The starting design is a 126-residue nanobody against 7,8-dihydroneopterin aldolase from Actinomycetota, an enzyme of folate synthesis.

Target: MTDSITLTGLRVNAHHGVYDFEKENGQDFVIDVTVWLDLLQAAASDDVTQTIHYGTLAEEVAAAAAHNPVDLIETVAERIAKVVLAHPPALRVQVTVHKPQAPISVPFTDVAVQITRSRP

Starting nanobody: QVQLQESGGGLVQAGGSLRLSCAASGGTISNNAMAWFRQAPGKAREFAAGISSDGGSTDYEDSVKGRFTISRDNAKNTMYLQMNSLKPEDTAVYYCAARKSVSSLYLDDEELYYFWGKGTQVTVSS

Predicted complex (target, then binder):
């Protein structure tokens, strides 16, 4: 299956992180999602009920990422994967969580965690 | 932002009934999965009942099945928990919770909920 919906660059402010200043002040995280599903029926019928509504998906992902602070962006990624796979048409999801303001002592542009999960 | 307020708690004798309400403000709950969680003294908070955003799917913890009924009225922006045949072990603080979701899955997953009420005490005497 190669058909997919992608959400790229969902920016949220959230308080994830191991350090007290991260938990207190927050920072921006950027979320990318690719969800694989069969798009043939939706396209054949022009029927939104045969796919995942990407507006709804974006809102659910953004809200899940913005709330319930955790220490690790790995945990945020797992949560987002579960949110996406809760949509019955979803077969597989790739989630990337970017933390460009991570408190890393060497110069860098970005750090991210990327996971891929399938429906069991 | 959705804000949740529980009501309807109190003291009731074993075998009795109570109806809890969870009124939402600051936003509509029509796109939210909702649930009741409860916490007995000294215990972890546990799932009691959950309901999908359209009311079409419900889930219950085994010990309350057949005694508790979750429902919602999206027009009134309110969720309910009807609790019948109450037992002393039902004594707890009951919290309503919400999250944006149109799915019927993971209604029992506490970690996914991020709008929470402050709780209402239910005490069941023997």
């Amino acid at each position: 299956m190669t058909d997919s919906i992608t959400l790229t660059g969902l920016r949220v402010n959230a308080h994830h992180g191991v350090y007290d200043f991260e938990k207190e002040n927050g920072q921006d995280f950027v979320i990318d999602v690719t969800v694989w599903l069969d798009l043939l029926q939706a396209a054949a019928s022009d029927d939104v009920t045969q796919t995942i509504h990407y507006g709804t998906l974006a809102e659910e992902v953004a809200a899940a990422a913005a709330h319930n602070p955790v220490d690790l962006i790995e945990t945020v990624a797992e949560r987002i994967a579960k949110v996406v796979l809760a949509h019955p048409p979803a077969l597989r999801v790739q989630v990337t969580v970017h933390k460009p303001q991570a408190p890393i002592s060497v110069p860098f542009t970005d750090v991210a965690v990327q996971i891929t999960r399938s429906r069991p | 932002q959705v804000q949740l307020q529980e009501s309807g708690g109190g003291l009731v004798q074993a075998g009795g009934s109570l109806r809890l309400s969870c009124a939402a403000s600051g936003g509509t709950i029509s796109n939210n999965a909702m649930a009741w969680f409860r916490q007995a003294p000294g215990k972890a908070r546990e799932f009691a009942a959950g309901i999908s955003s359209d009311g079409g799917s419900t889930d219950y913890e085994d010990s309350v099945k057949g005694r508790f009924t979750i429902s919602r009225d999206n027009a009134k922006n309110t969720m309910y928990l009807q609790m019948n045949s109450l037992k002393p072990e039902d004594t707890a603080v009951y919290y309503c919770a919400a999250r944006k979701s149109v799915s019927s899955l993971y209604l029992d997953d506490e970690e996914l909920y991020y709008f929470w009420g402050k709780g209402t005490q239910v005490t069941v005497s023997s």

Numbering runs sequentially along each chain, not by an antibody scheme. Every structure and outcome here comes from prediction, not from experiment.

The nanobody sits on the target through its CDR3 loop. Its Val102 rests on target Thr56, while Tyr114 and Phe115 lie against target His67. Binder Ser103, Leu105 and Tyr106 gather around target Ala86, and binder Asp109 forms a salt bridge with target Lys82. Each variant makes one swap in the incumbent, the best design so far, and is compared with it.

## Variant 1: Ser101Tyr

The binder's small Ser101 only grazes target Glu60. With tyrosine there, predicted affinity decreases sharply. No reliable pose emerges, which suggests the site lacks room for a ring.

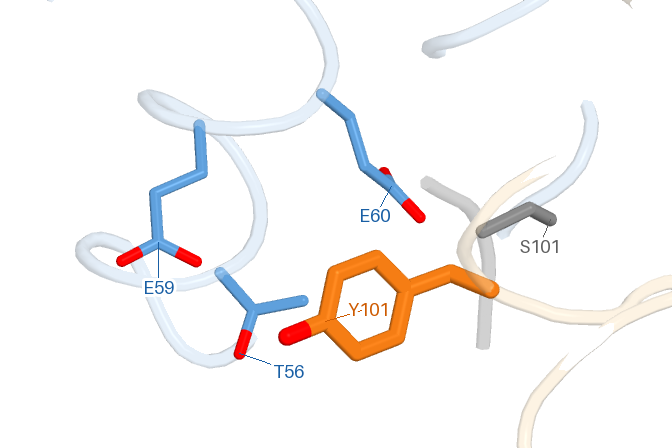
Ser101Tyr near target Thr56, Glu59 and Glu60, with the old side chain gray, the new one orange and target residues blue. These views use one predicted model apiece and draw its polar contacts as dashes; only those that persist from model to model count as bonds in the text.

## Variant 2: Leu105Gln

Binder Leu105 rests against target Ala86. Glutamine is expected to reduce affinity. It still touches Ala86, but binder Phe115 loses contact with target His67, so this long polar side chain may shift how the whole loop sits.

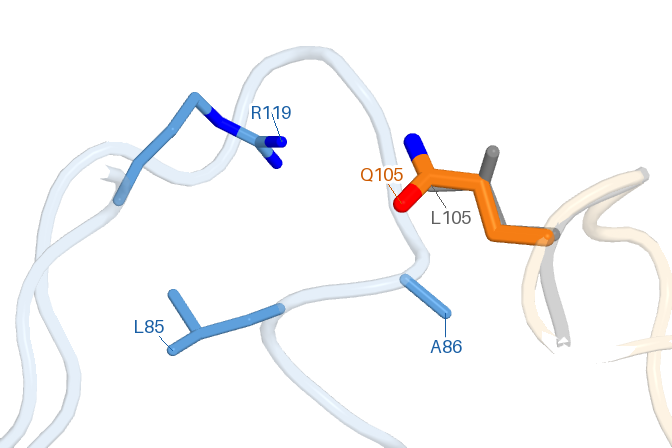
Leu105Gln beside target Leu85, Ala86 and Arg119.

## Variant 3: Glu111Pro

Binder Glu111 hydrogen-bonds through its backbone to target Asn68. Predicted affinity is essentially unchanged with proline. The bond survives, so the glutamate side chain seems to add little. The starting design remains the incumbent.

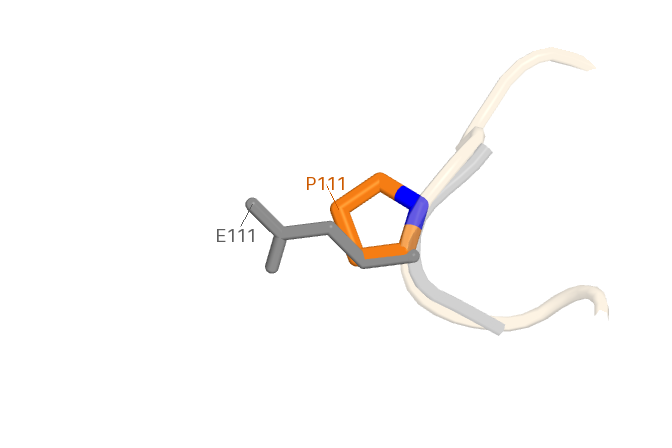
Glu111Pro, with no target residue near enough to draw.

## Variant 4: Val102Trp

Binder Val102 sits against target Thr56, and its backbone hydrogen-bonds to Glu60. The tryptophan variant is expected to be a much weaker binder. It cannot be placed with confidence, probably because the indole is too big for a spot that suits valine.

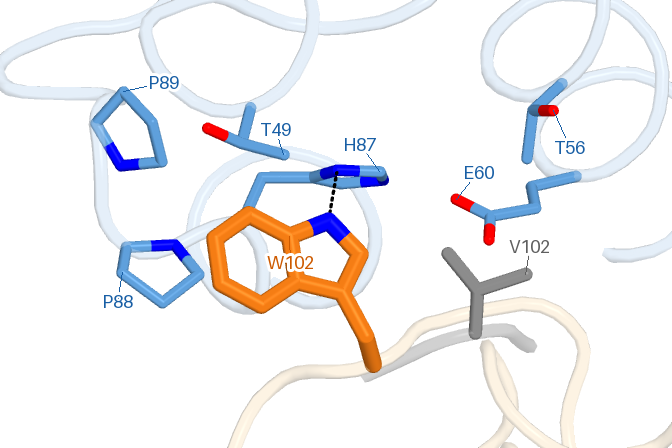
Val102Trp among target Thr49, Thr56, Glu60, His87, Pro88 and Pro89.

## Variant 5: Leu105Ile

This swap turns the binder leucine that touches target Ala86 into its isomer. Predicted affinity decreases steeply, and the pose becomes uncertain. Hydrophobicity alone is evidently not enough: isoleucine branches next to the backbone and may restrict the loop's shape.

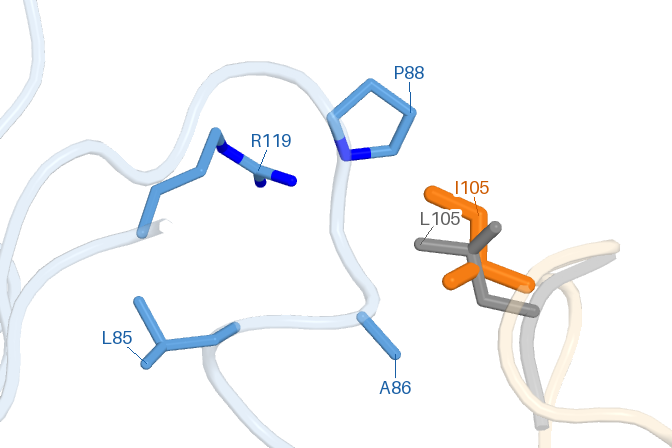
Leu105Ile near target Leu85, Ala86, Pro88 and Arg119.

## Variant 6: Tyr113Phe

Binder Tyr113 engages target Asn68 through a backbone hydrogen bond. Removing its hydroxyl is expected to reduce affinity greatly. The bond persists, so the contacts do not explain the result.

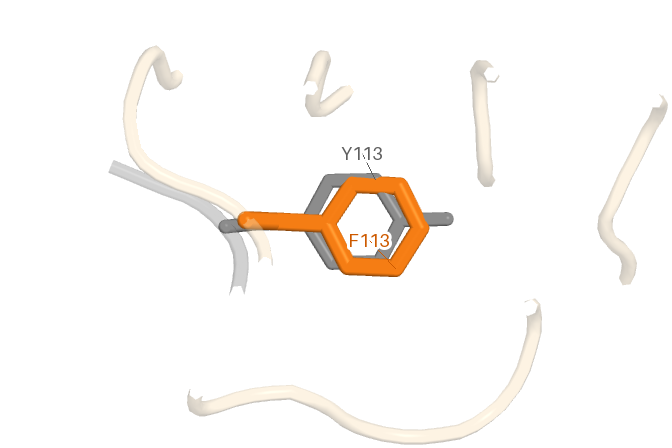
Tyr113Phe, with no target residue within drawing range.

## Variant 7: Ser103Gly

Binder Ser103 lies against target Ala86 and hydrogen-bonds to its backbone. With glycine, predicted affinity increases, and this variant becomes the incumbent.

Gly103 only brushes target Glu60, Ala86 and His87, but its neighbors gain. Binder Ser104 and Leu105 now form backbone-to-backbone hydrogen bonds with Ala86, and binder Lys100 meets target Glu59. Glycine's flexibility probably lets the loop settle, trading one hydrogen bond for two.

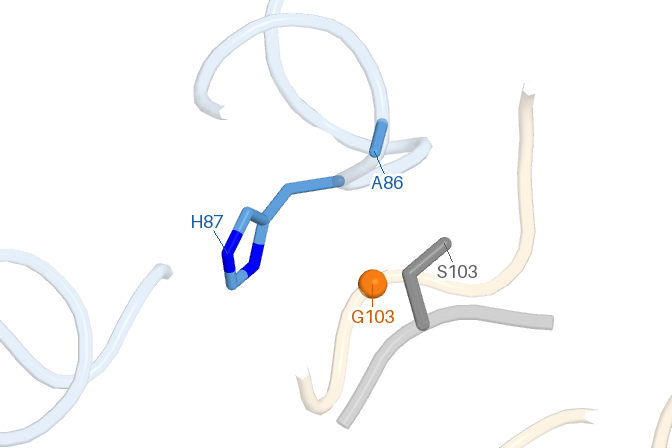
Ser103Gly next to target Ala86 and His87.

## Variant 8: Val102Pro

In the Ser103Gly incumbent, binder Val102 contacts target Thr56 and bonds through its backbone to Glu60. Proline is expected to make a far weaker binder.

The new residue lies against target Pro88 instead. Binder Lys100 moves from target Glu59 to Glu60, and binder Ser101 bonds to Glu60 and touches Ala86, but both backbone bonds to Ala86 vanish. Proline is rigid and has no backbone NH to donate, which probably forces this rearrangement.

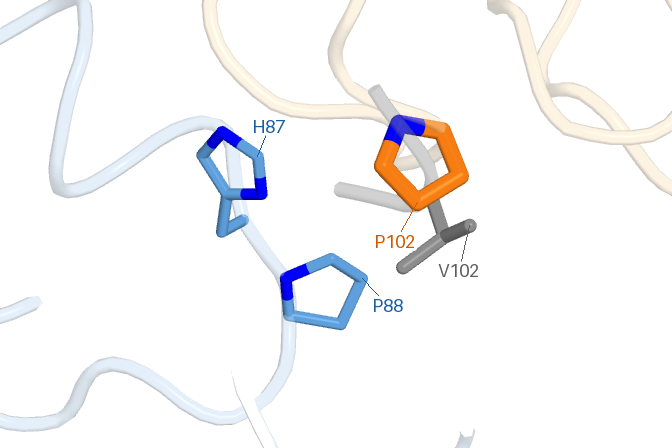
Val102Pro near target His87 and Pro88, with the old binder laid onto the new pose.

## Variant 9: Ser101Asn

Binder Ser101, in light contact with target Glu60, grows into an amide. Predicted affinity decreases markedly.

Asn101 presses against Glu60 and hydrogen-bonds both to it and to the backbone of target Val83. Elsewhere, binder Lys100 leaves target Glu59, Tyr113 loses its bond to Asn68, and Phe115 leaves His67. The extra bulk seems to buy local bonds by displacing the rest of the loop.

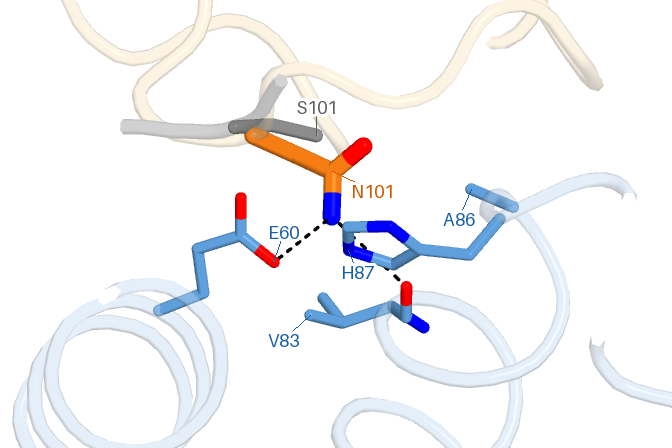
Ser101Asn among target Glu60, Val83, Ala86 and His87.

## Variant 10: Tyr114Lys

The ring of binder Tyr114 lies on target Ala63 and His67. Lysine is expected to reduce affinity substantially, and it yields no dependable pose. A flexible, charged chain is probably a poor substitute for a flat ring on this patch.

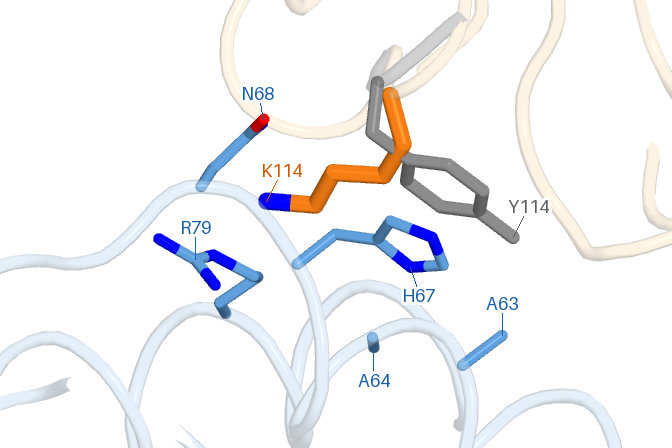
Tyr114Lys laid onto the earlier design's pose, near target Ala63, Ala64, His67, Asn68 and Arg79.

## Variant 11: Ser101Arg

Arginine replaces the binder serine that skims target Glu60. The result is expected to be a much weaker binder, and its placement is unresolved. Opposite charges might have paired, but size seems to matter more, as with tyrosine and asparagine.

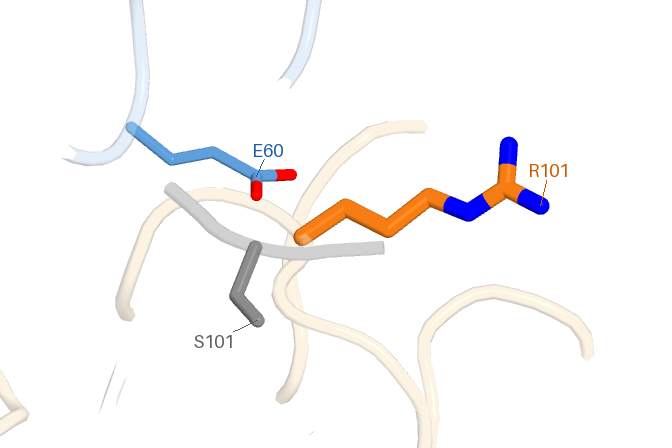
Ser101Arg beside target Glu60.

## Variant 12: Leu112Val

In the incumbent, binder Leu112 nestles against target Arg79 and Lys82. Predicted affinity decreases heavily with valine, and no trustworthy pose is found. Those target side chains have long nonpolar stems, which the shorter valine may fail to reach.

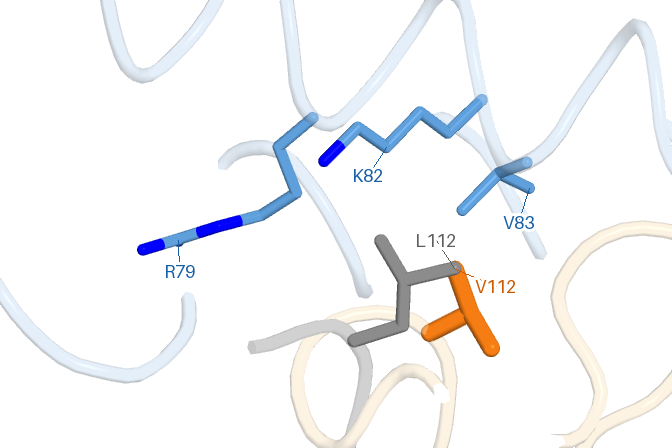
Leu112Val near target Arg79, Lys82 and Val83.

## Variant 13: Tyr114Thr

Binder Tyr114, which covers target Ala63 and His67, becomes a small residue that still carries a hydroxyl. This swap is expected to reduce affinity severely and leaves the pose in doubt. Together with the lysine result, it suggests that the ring's broad surface is what counts.

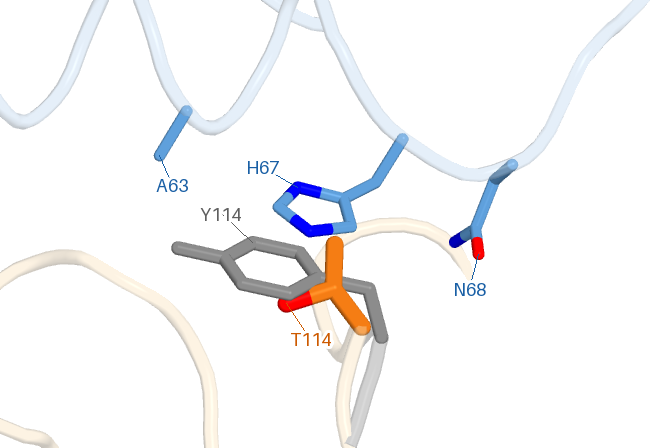
Tyr114Thr laid onto the earlier design's pose, near target Ala63, His67 and Asn68.

## Variant 14: Leu105Gly

Binder Leu105 now touches target Ala86 and Pro88 and shares a backbone hydrogen bond with Ala86. Removing its side chain is expected to enhance affinity, making Ser103Gly + Leu105Gly the incumbent.

Gly105 gives up the packing but keeps the bond. Since glutamine and isoleucine both fared worse than leucine, albeit in the starting design, backbone freedom may matter more here than side-chain contact.

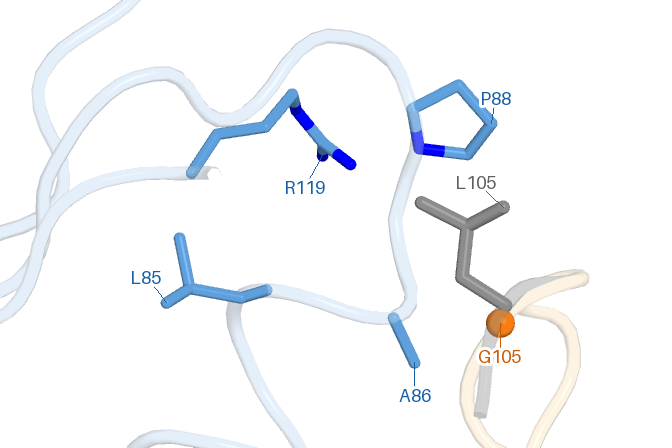
Leu105Gly near target Leu85, Ala86, Pro88 and Arg119.

## Variant 15: Tyr106Leu

Binder Tyr106 spans target Lys82, Leu85 and Ala86. With leucine, predicted affinity decreases by a wide margin.

Leu106 reaches Lys82 and Ala86 but not Leu85. Binder Ser104 and Gly105 lose their backbone bonds to Ala86, and binder Leu112 slips off Lys82 and picks up target Val83. The ring probably braces this stretch of the loop.

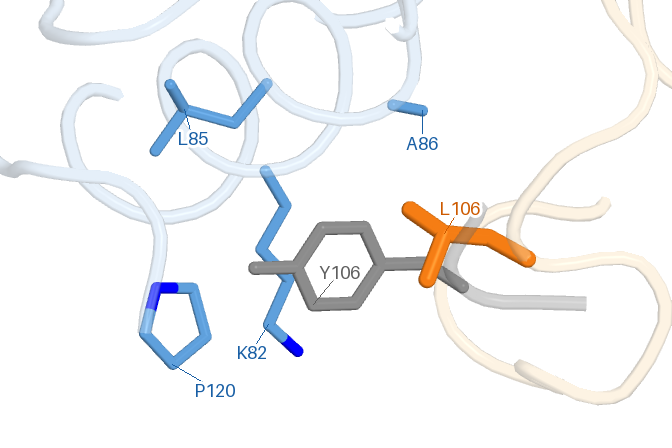
Tyr106Leu near target Lys82, Leu85, Ala86 and Pro120.

## What this target wants

The best design overall is Ser103Gly + Leu105Gly. It is expected to be a much stronger binder than the start, and its modelled interface is confident.

Final nanobody: QVQLQESGGGLVQAGGSLRLSCAASGGTISNNAMAWFRQAPGKAREFAAGISSDGGSTDYEDSVKGRFTISRDNAKNTMYLQMNSLKPEDTAVYYCAARKSVGSGYLDDEELYYFWGKGTQVTVSS

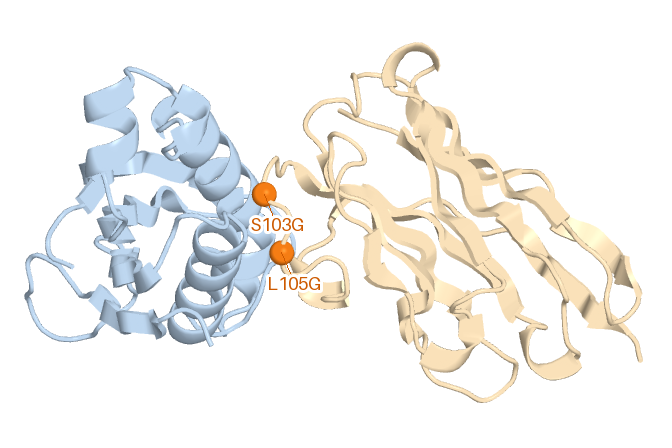
The final complex, with the target pale blue, the binder pale orange and the positions that differ from the start as orange spheres.

The predictions favor a CDR3 that brings its backbone close to the target. Glycines at binder positions 103 and 105 suit this, with residues 104 and 105 hydrogen-bonding to the backbone of target Ala86. Binder position 101 does best with the small serine, and 102 with valine, which meets target Thr56 and keeps a backbone bond to Glu60.

Larger binder side chains carry the rest: Tyr106 across target Lys82, Leu85 and Ala86, Leu112 on Arg79 and Lys82, and Tyr114 on Ala63 and His67. Binder residues 111 and 113 reach target Asn68 through their backbones. Position 111 tolerates proline, while 113 prefers tyrosine to phenylalanine for reasons that remain unclear. The contacts of binder Lys100 with target Glu59, Asp109 with Lys82 and Phe115 with His67 complete the interface, though no swap tests them.

The predictions argue against enlarging binder position 101, placing tryptophan or proline at 102, using glutamine or isoleucine at 105, shortening Leu112, or giving up the rings at 106 and 114. A new local contact is worth little if it costs contacts elsewhere along the loop.